The target is small ribosomal subunit protein eS1.

Target sequence: MAVGKNKGVSKGGKKGSKKKVVDPFTRKDWYDVKAPNMFKNRQVGKTLVNRTQGTKIASDGLKGRVFEVSLADLQNEPDAERSFRKFKLVAESVNGRDVLTNFHGMALTTDKLRSMVKKWQTLIECSVDVKTTDGFMLRVFCIGFTIKDSMSQRKTCYAQHSQIKNIRAKMTAIIKREITSTDLKGVVEKLLPDSIAKDIEKACQVVYPLHDVYIRKVKVLKKPRFDLSSLMELHGDGGGKAAEVSTGAASGVVVDRPEGYEPPVQASV

Starting minibinder: QEYEEDEEDREEEREMAMIQLEMLREELYELIEELEEAADNDDDPEEIRELYRMAIELIEMIEDILEKF

A model of the two together, with the target as the first chain:
């Protein structure tokens, strides 16, 4: 069988062959992954892609890659609240050696979610599909937990079904209000301090006091037509304050330009 | 346009529900033990009634979570 000799033993650069010989002039290039300008640390990481060769364009190999980065890394603030919030950034364009990303989603870590489930309280959550002014369709998940009144001597702080429905209605209304009035950049700026969750916590006090109120997940369901000028504006020059290279678990690989600092490299062809 | 349905979301939802169910089962065991102790010690009838009401609330919460499956 001569097809797709894996073996890559010998034979010539067919599909599926890994050890096998590929074009000896094929080389990879490092690209810098950049976050939009609402984040303090614009350097997300570095990623490898095959160099442009013939009809194989490097930028096509980069677009659509998703990078998951903690908020602590994106803001250069390694506190506990930012370490359990993870942002997903998707590569949408390439500018020189920079991969320009845009917001793709946000979620709390599984460990944080598990840690919030405690005895004697009610877990309340909802999800809302909303559209931004610039045409993004998002699904937003909110979570909150009942809390005991400091003066209460009761063992439990369970909420009744009618209270739960009222709280979900308030969650839904606040999320719709806050997101439909702004563009995607504004949504991300509200996610950074989690201001929507704080407003929800305050609004629900009249129904049943809550604590650990978070926007636990945001998904991008639909995107508007790609607009390069809007993306370039998101990556515009406020980045002079972007601090350091990120060494987090970006989906990219360790870079092959070593010396001078720590991480080992893993380059292979 | 892309519309994305995410099996990952459904798996996360089930995992959270299982954690809640384990927690609620432990709570139910604790309430049952307190009820038995209160009955054995002839505790205040209002206290026994309150424990019973909490158990009913807890069973309703378990049922609500099970309906998600």
């Amino acid at each position: 069988m001569a097809v797709g000799k894996n073996k890559g033993v010998s034979k010539g650069g067919k599909k599926g062959s890994k050890k096998k010989v590929v074009d000896p002039f094929t080389r990879k290039d490092w690209y810098d992954v950049k976050a939009p300008n609402m984040f303090k640390n614009r350097q997300v990481g570095k990623t490898l892609v095959n160099r442009t060769q013939g009809t194989k364009i490097a930028s096509d190999g980069l677009k659509g890659r998703v990078f998951e980065v903690s908020l602590a890394d994106l803001q250069n603030e390694p506190d506990a609240e930012r370490s359990f919030r993870k942002f997903k950034l998707v590569a949408e364009s390439v500018n020189g050696r920079d991969v320009l990303t845009n917001f793709h989603g946000m979620a709390l870590t599984t460990d944080k979610l598990r840690s919030m489930v405690k005895k004697w309280q009610t877990l309340i959550e909802c999800s809302v599909d909303v559209k931004t002014t610039d045409g993004f369709m998002l699904r937003v998940f909110c979570i909150g937990f009942t809390i005991k009144d400091s003066m209460s001597q009761r063992k439990t702080c369970y909420a009744q079904h009618s209270q739960i429905k009222n709280i979900r209605a308030k969650m839904t209304a606040i999320i719709k209000r806050e997101i439909t009035s702004t563009d995607l950049k504004g949504v991300v700026e509200k996610l950074l301090p989690d201001s929507i969750a704080k407003d929800i916590e305050k609004a629900c006090q009249v129904v049943y006091p809550l604590h650990d109120v978070y926007i636990r997940k945001v998904k991008v369901l639909k995107k508007p037509r790609f607009d390069l000028s809007s993306l370039m504006e998101l990556h515009g020059d406020g980045g002079g304050k972007a601090a350091e290279v990120s060494t987090g678990a970006a989906s990219g690989v360790v870079v092959d330009r070593p010396e001078g600092y720590e991480p080992p490299v893993q380059a292979s062809v | 346009q892309e519309y994305e349905e995410d099996e990952e979301d459904r798996e996360e939802e089930r995992e959270m529900a299982m954690i809640q169910l384990e927690m609620l089962r432990e709570e139910l065991y604790e309430l049952i033990e307190e009820l038995e102790e209160a009955a054995d010690n002839d505790d205040d009838p209002e206290e026994i009634r309150e424990l019973y009401r909490m158990a009913i609330e807890l069973i309703e919460m378990i049922e609500d979570i099970l309906e998600k499956f």

All structures and effects described here are computed rather than measured, and real binding may differ.

According to the prediction, Glu27Ser+Glu34Asp makes the binder worse at holding the target. In the binder's first helix, Glu27 lies against target Lys119 and Trp120 and hydrogen bonds to the Trp120 backbone and to Tyr158. Serine keeps only the packing with Trp120, while Asp34 preserves the salt bridge to target Lys155. Either shortening could be responsible, and the starting design remains the incumbent.

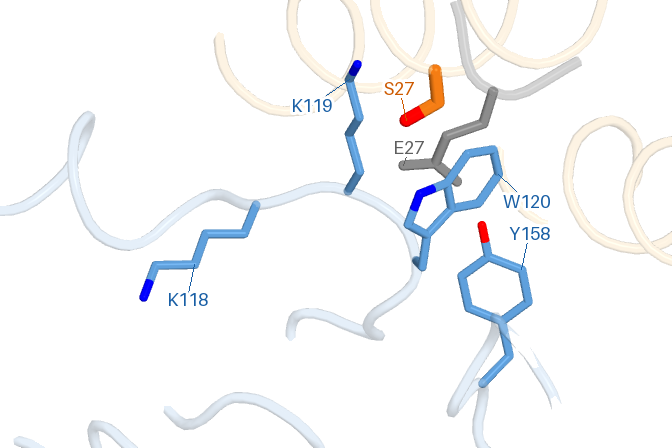
Glu27Ser, with the old side chain in gray, the new one in orange, and target Lys118, Lys119, Trp120 and Tyr158 in blue. Each close-up shows one of several predicted models, with close polar atoms joined by dashes; the text counts only contacts that most of the models share.

The Asp6Glu+Glu27Lys+Glu60Asp variant is expected to lose a great deal of affinity. Binder positions 6 and 60 have no stable partner in the incumbent, so suspicion falls on Lys27, which would bring a positive charge toward target Lys119. The complex cannot be modelled reliably, however, and that repulsion is only an inference.

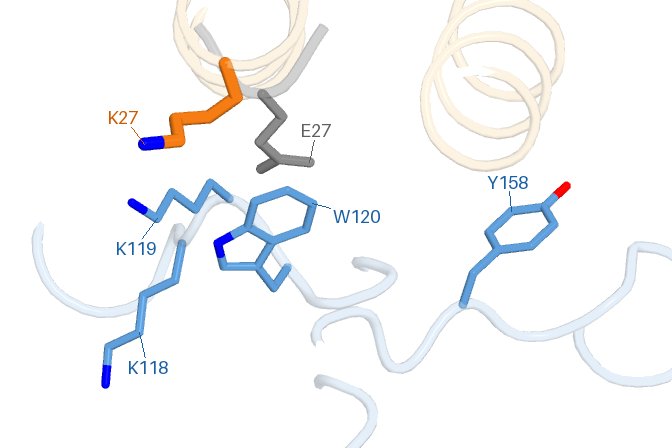
Glu27Lys beside target Lys118, Lys119, Trp120 and Tyr158.

When introduced into this binder, Glu15Tyr+Glu27Met+Glu34Asp impairs predicted binding. Tyrosine removes the charge that pairs with target Arg114, and methionine cannot reproduce the hydrogen bonds of binder Glu27. With the variant's placement uncertain, no new contacts are available to explain the loss.

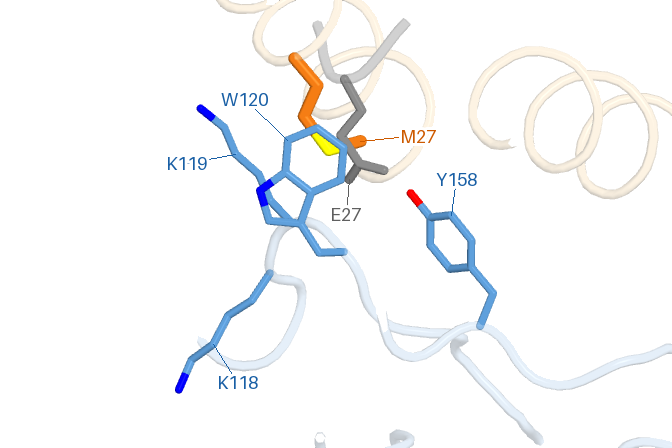
Glu27Met beside target Lys118, Lys119, Trp120 and Tyr158.

Against the incumbent, the Glu50Phe+Glu57Lys+Asp64Glu variant roughly ties on predicted affinity. Along the binder's second helix, Phe50 replaces a salt bridge to target Arg154 with packing, Lys57 stays against target Tyr158, and Glu64 leaves target His161 to pair with Arg168. Binder Glu47 takes over the bridge to Arg154, which may offset the loss at position 50. The mutations are not kept.

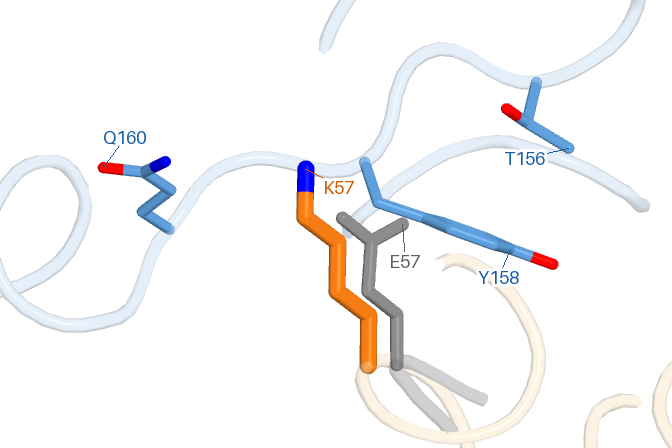
Glu57Lys with target Thr156, Tyr158 and Gln160.

The prediction is that Gln20Glu+Glu27Ser+Met61Asn leaves the binder about as good at holding the target as before. Glu20 still meets target Leu123, and Asn61 still meets Tyr158. Ser27 again gives up the glutamate's hydrogen bonds, but new salt bridges from binder Glu5 and Glu30 to target Lys219 and Lys155, respectively, may compensate. The incumbent is unchanged.

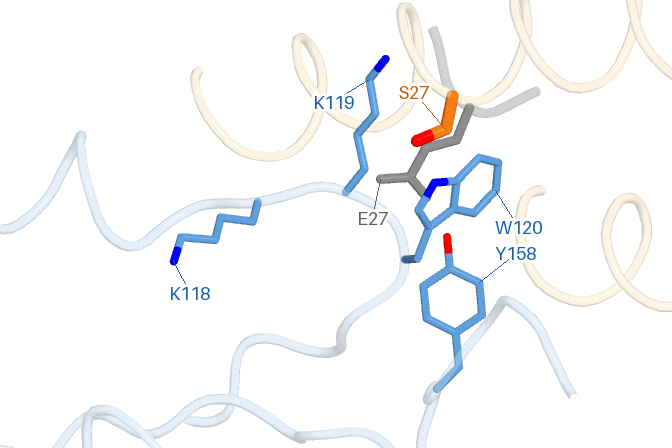
Glu27Ser near target Lys118, Lys119, Trp120 and Tyr158.

The Gln20Trp+Glu34Tyr+Met54Arg design is predicted to lose affinity. Tryptophan spreads beyond target Leu123 to Leu113, Val117 and Ile143. Tyr34 trades its salt bridge for packing against target Trp120, Lys155 and Thr156, and Arg54 moves from the latter pair to Tyr158. The binder shifts and its Glu15 parts from target Arg114, suggesting that the added bulk fits only at the expense of other contacts.

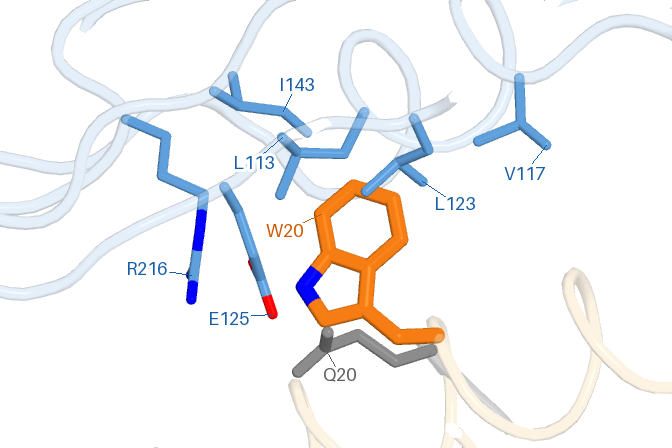
Gln20Trp among target Leu113, Val117, Leu123 and Ile143, with the old binder superimposed on the new pose.

Introducing Glu2Met+Glu27Ser+Asp64Met improves computed binding. Met64 gives up a hydrogen bond to target His161 but lies against both His161 and Ile164, a surface that plausibly suits a flexible nonpolar chain. Met2 only grazes target Leu221 and Lys222. Ser27 retains contact with target Trp120, now joined by binder Met54. Since the serine has also appeared in a weaker design and a tied one, it cannot be credited alone. All three mutations pass into the new incumbent.

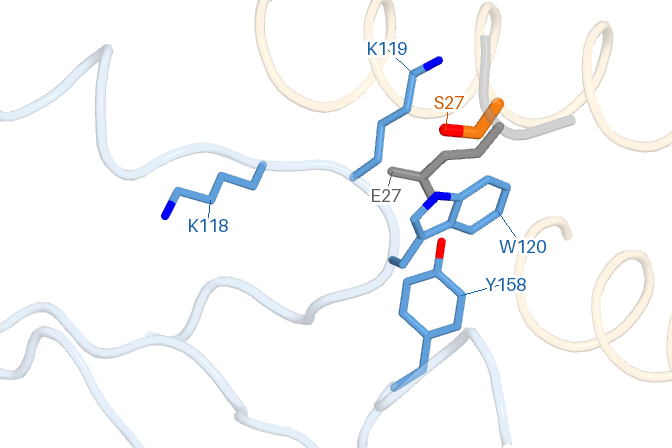
Glu27Ser and the neighboring target residues Lys118, Lys119, Trp120 and Tyr158.

Against this incumbent, Gln20Ile+Met61Gln wins on predicted affinity and is carried forward. Isoleucine offers target Leu123 a fully nonpolar partner. Met61 merely rests against target Thr122 and Tyr158, whereas glutamine keeps the Tyr158 contact and hydrogen bonds to Thr122 and the Ala159 backbone. The shorter asparagine tried earlier makes neither bond, so reach probably matters, although the two mutations are not tested separately.

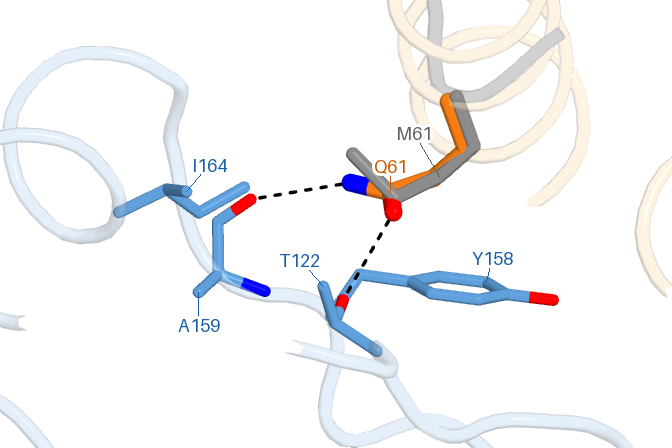
Met61Gln with target Thr122, Tyr158, Ala159 and Ile164.

According to the prediction, Glu26Arg+Glu50Tyr+Glu57Asn makes the binder far worse at holding the target. Binder Glu50 and Glu57 both pair with target Arg154 in the incumbent, and both charges disappear. Tyr50 hydrogen bonds to target Thr156 and Asn57 to the Ala159 backbone, while Arg26 finds no lasting partner. The binder shifts, and its Glu5, Asp6 and Asp9 lose salt bridges, which the new bonds apparently cannot repay.

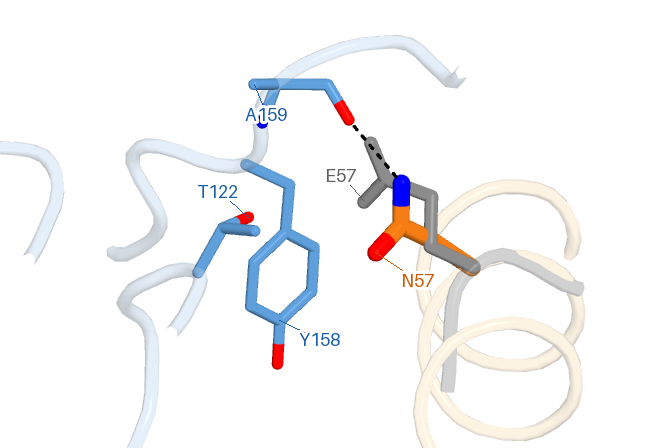
Glu57Asn with target Thr122, Tyr158 and Ala159, the old binder being overlaid on the new pose.

The Glu26Asp+Glu50Leu variant is expected to lose affinity. Asp26 withdraws from a marginal contact with target Lys119, and Leu50 forfeits the salt bridge to Arg154 without gaining anything. The lost bridge is the likelier cause, since here, unlike in the Phe50 design, no new acidic partner steps in.

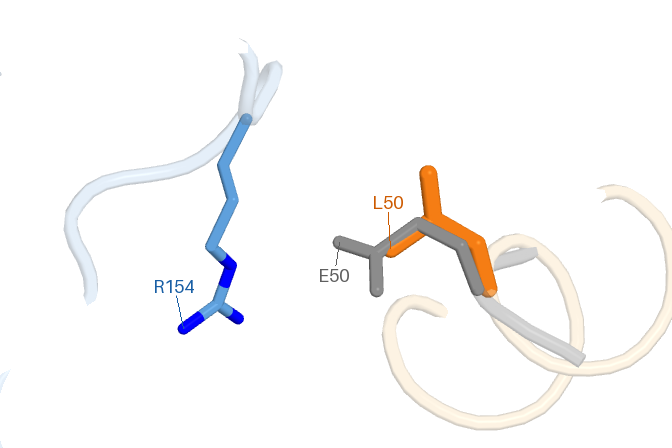
Glu50Leu opposite target Arg154.

Placed in the incumbent, Glu15Gln+Leu31Phe+Met64Ile severely impairs predicted binding. Binder positions 15 and 31 have no persistent target contact beforehand, whereas Met64 touches target His161 and Ile164. Branched isoleucine may fit that surface poorly, or phenylalanine may crowd its neighbors, but without a dependable model of the complex the cause stays open.

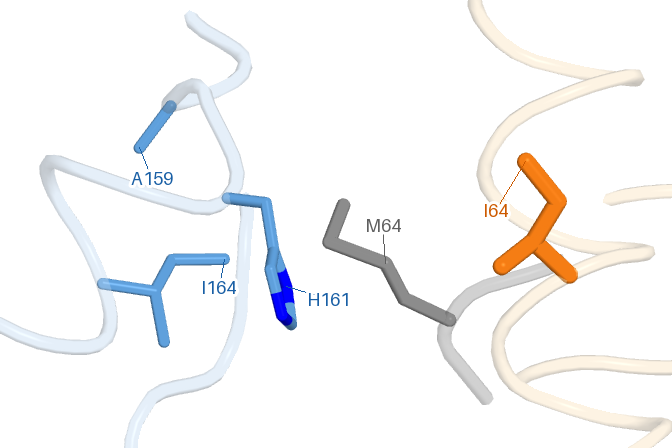
Met64Ile near target Ala159, His161 and Ile164, with the variant superimposed on the incumbent's pose.

Compared with the incumbent, Asp6Glu+Glu12Leu+Leu24Lys loses heavily on computed affinity. Glu6 drops the salt bridge to target Arg139, and Leu12 abandons those to Arg216 and Lys217, merely brushing Thr110. Lys24 loses the leucine's packing against target Tyr158. The binder settles in a different position, and each mutation could contribute.

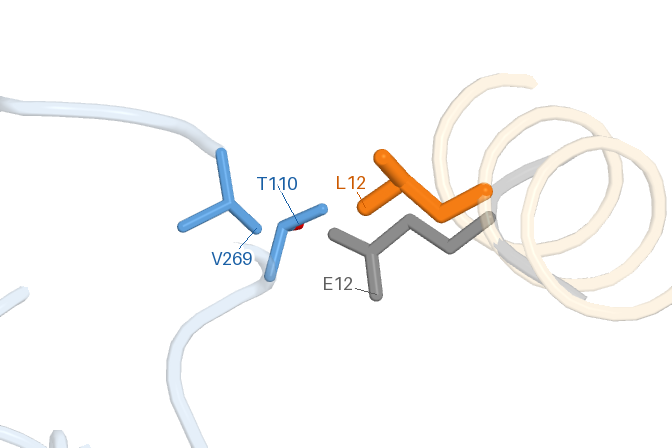
Glu12Leu with target Thr110 and Val269, the old binder being overlaid on the new pose.

By the prediction, Met2Gln+Met23Asn+Glu26Ser makes the binder neither appreciably better nor worse at holding the target. Gln2 loosens contact with target Leu221 and Lys222, and Asn23 keeps target Val117 and Lys119 but releases Lys118. A new hydrogen bond from binder Ser26 to Lys119 may balance the reduced packing. The incumbent stays.

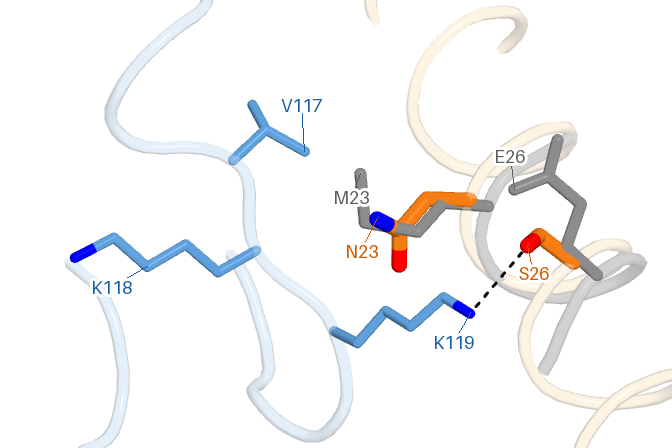
Met23Asn+Glu26Ser alongside target Val117, Lys118 and Lys119.

The Glu12Leu+Ile20Thr+Glu30Met variant is predicted to suffer a large loss of affinity. Leu12 exchanges salt bridges with target Arg216 and Lys217 for contact with Leu113, and Met30 exchanges those with target Lys119 and Lys155 for contact with Trp120. Thr20 scarcely reaches target Leu123. Although other salt bridges form, nonpolar packing seems a poor substitute for charge pairing at these basic sites.

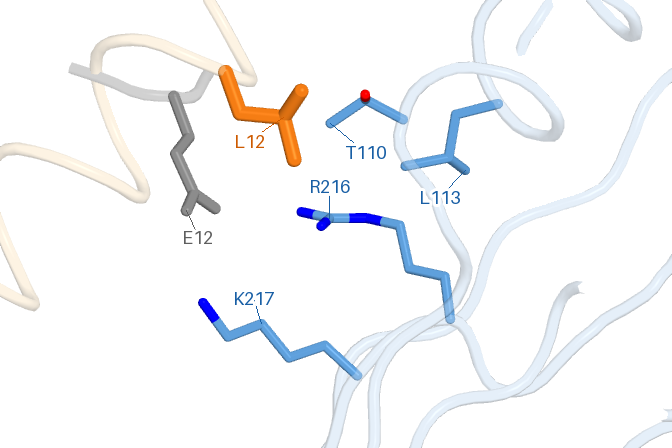
Glu12Leu among target Thr110, Leu113, Arg216 and Lys217.

When introduced into the binder, Glu5Asp+Glu50Asp+Met54Gln improves modelled binding, giving a new incumbent. Asp5 and Asp50 preserve the salt bridges to target Lys219 and Arg154, respectively. Where Met54 only packs against the target, glutamine hydrogen bonds to the backbone of Lys155 and Thr156 and to the Thr156 side chain. Binder Glu57 meanwhile lets go of target Thr156 and Tyr158. Satisfying the loop's polar groups is a plausible source of the gain, though the aspartates may share in it.

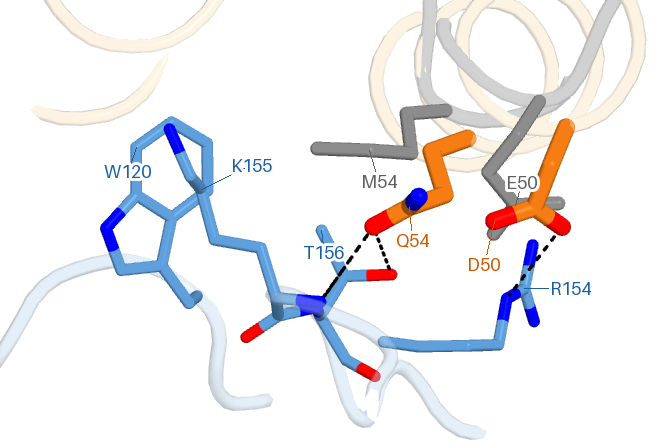
Met54Gln+Glu50Asp with target Trp120, Arg154, Lys155 and Thr156.

Against the new incumbent, Met16Ile+Met23Ala+Leu58Thr loses on predicted affinity. Binder Met16 spans target Leu113, Val117 and Leu123, but isoleucine reaches only Leu113. Ala23 is too short to do more than skim target Val117, Lys118 and Lys119. Thr58 adds a hydrogen bond to target Tyr158, apparently too little to offset the thinner packing.

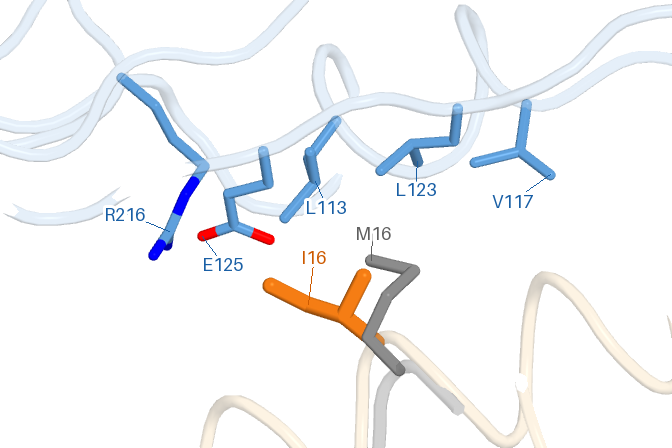
Met16Ile facing target Leu113, Val117 and Leu123.

According to the prediction, Met16Ile+Ile19Leu weakens the binder's hold on the target. Leu19 keeps contact with target Arg114 and adds Val117, while Ile16 again loses target Val117 and Leu123. The recurrence suggests that this hydrophobic patch favors the length of methionine, though neither design isolates the mutation.

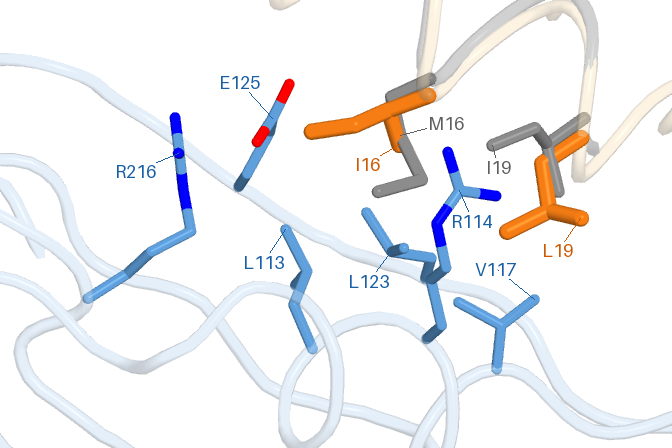
Met16Ile+Ile19Leu facing target Leu113, Arg114, Val117 and Leu123.

The Glu4Gly+Met23Ala+Lys68Glu variant is expected to lose much of its affinity. Glu68 turns a like-charge encounter with target Arg168 into a salt bridge, but Ala23 loses the methionine's hold on target Val117, Lys118 and Lys119. Binder position 4 has no regular target contact before or after, yet glycine may loosen the first helix, where Asp5, Asp9 and Met16 all lose interactions.

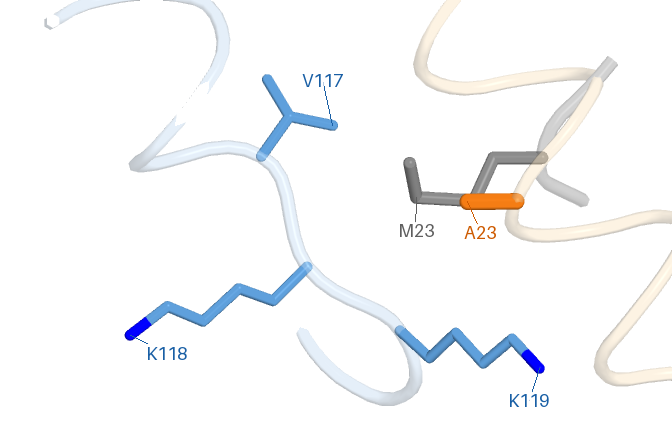
Met23Ala beside target Val117, Lys118 and Lys119.

The best design overall carries Glu2Met+Glu5Asp+Gln20Ile+Glu27Ser+Glu50Asp+Met54Gln+Met61Gln+Asp64Met and is predicted to bind far better than the starting one, through a confidently modelled interface.

Final sequence: QMYEDDEEDREEEREMAMIILEMLRESLYELIEELEEAADNDDDPEEIRDLYRQAIELIEQIEMILEKF

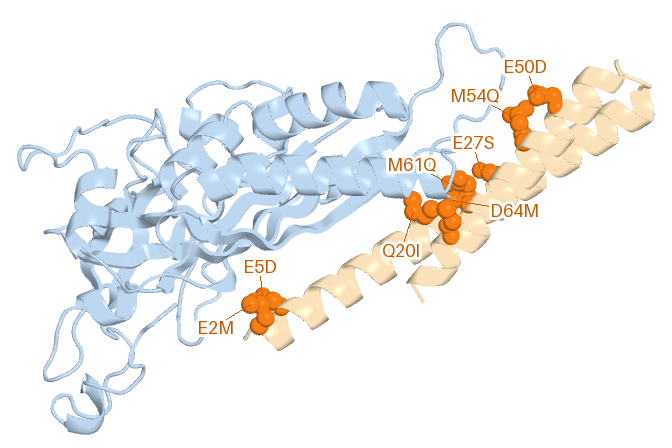
The whole final complex, with the target in pale blue, the binder in pale orange and the side chains that differ from the start as orange spheres.

The predictions favor a binder that meets this target's basic residues with acids. On the first helix, positions 5, 6, 8 and 9 address target Arg139 and Lys219, Glu12 pairs with Arg216 and Lys217, and Glu30 and Glu34 pair with Lys119 and Lys155. On the second, acids at 50 and 57 engage target Arg154.

Between these charged sites, the favored side chains are nonpolar and long enough to reach: binder Met16 and Ile20 at the patch formed by target Leu113, Val117 and Leu123, and binder Leu24 and Leu58 against target Tyr158. Binder Met23 covers target Val117 through Lys119, with asparagine tolerated in one combination, and a small serine at 27 suffices beside target Trp120. The second helix does best with glutamines at 54 and 61, which hydrogen bond to the target's loop backbone, and methionine at 64 against target His161 and Ile164.

The predictions disfavor designs that remove salt-bridging acids without compensation, especially Glu12, put lysine at binder position 24 or 27, shorten Met16 to isoleucine or Met23 to alanine, or add bulk at 20, 34 and 54 together. Because every design combines mutations, each of these preferences is an inference from the series as a whole.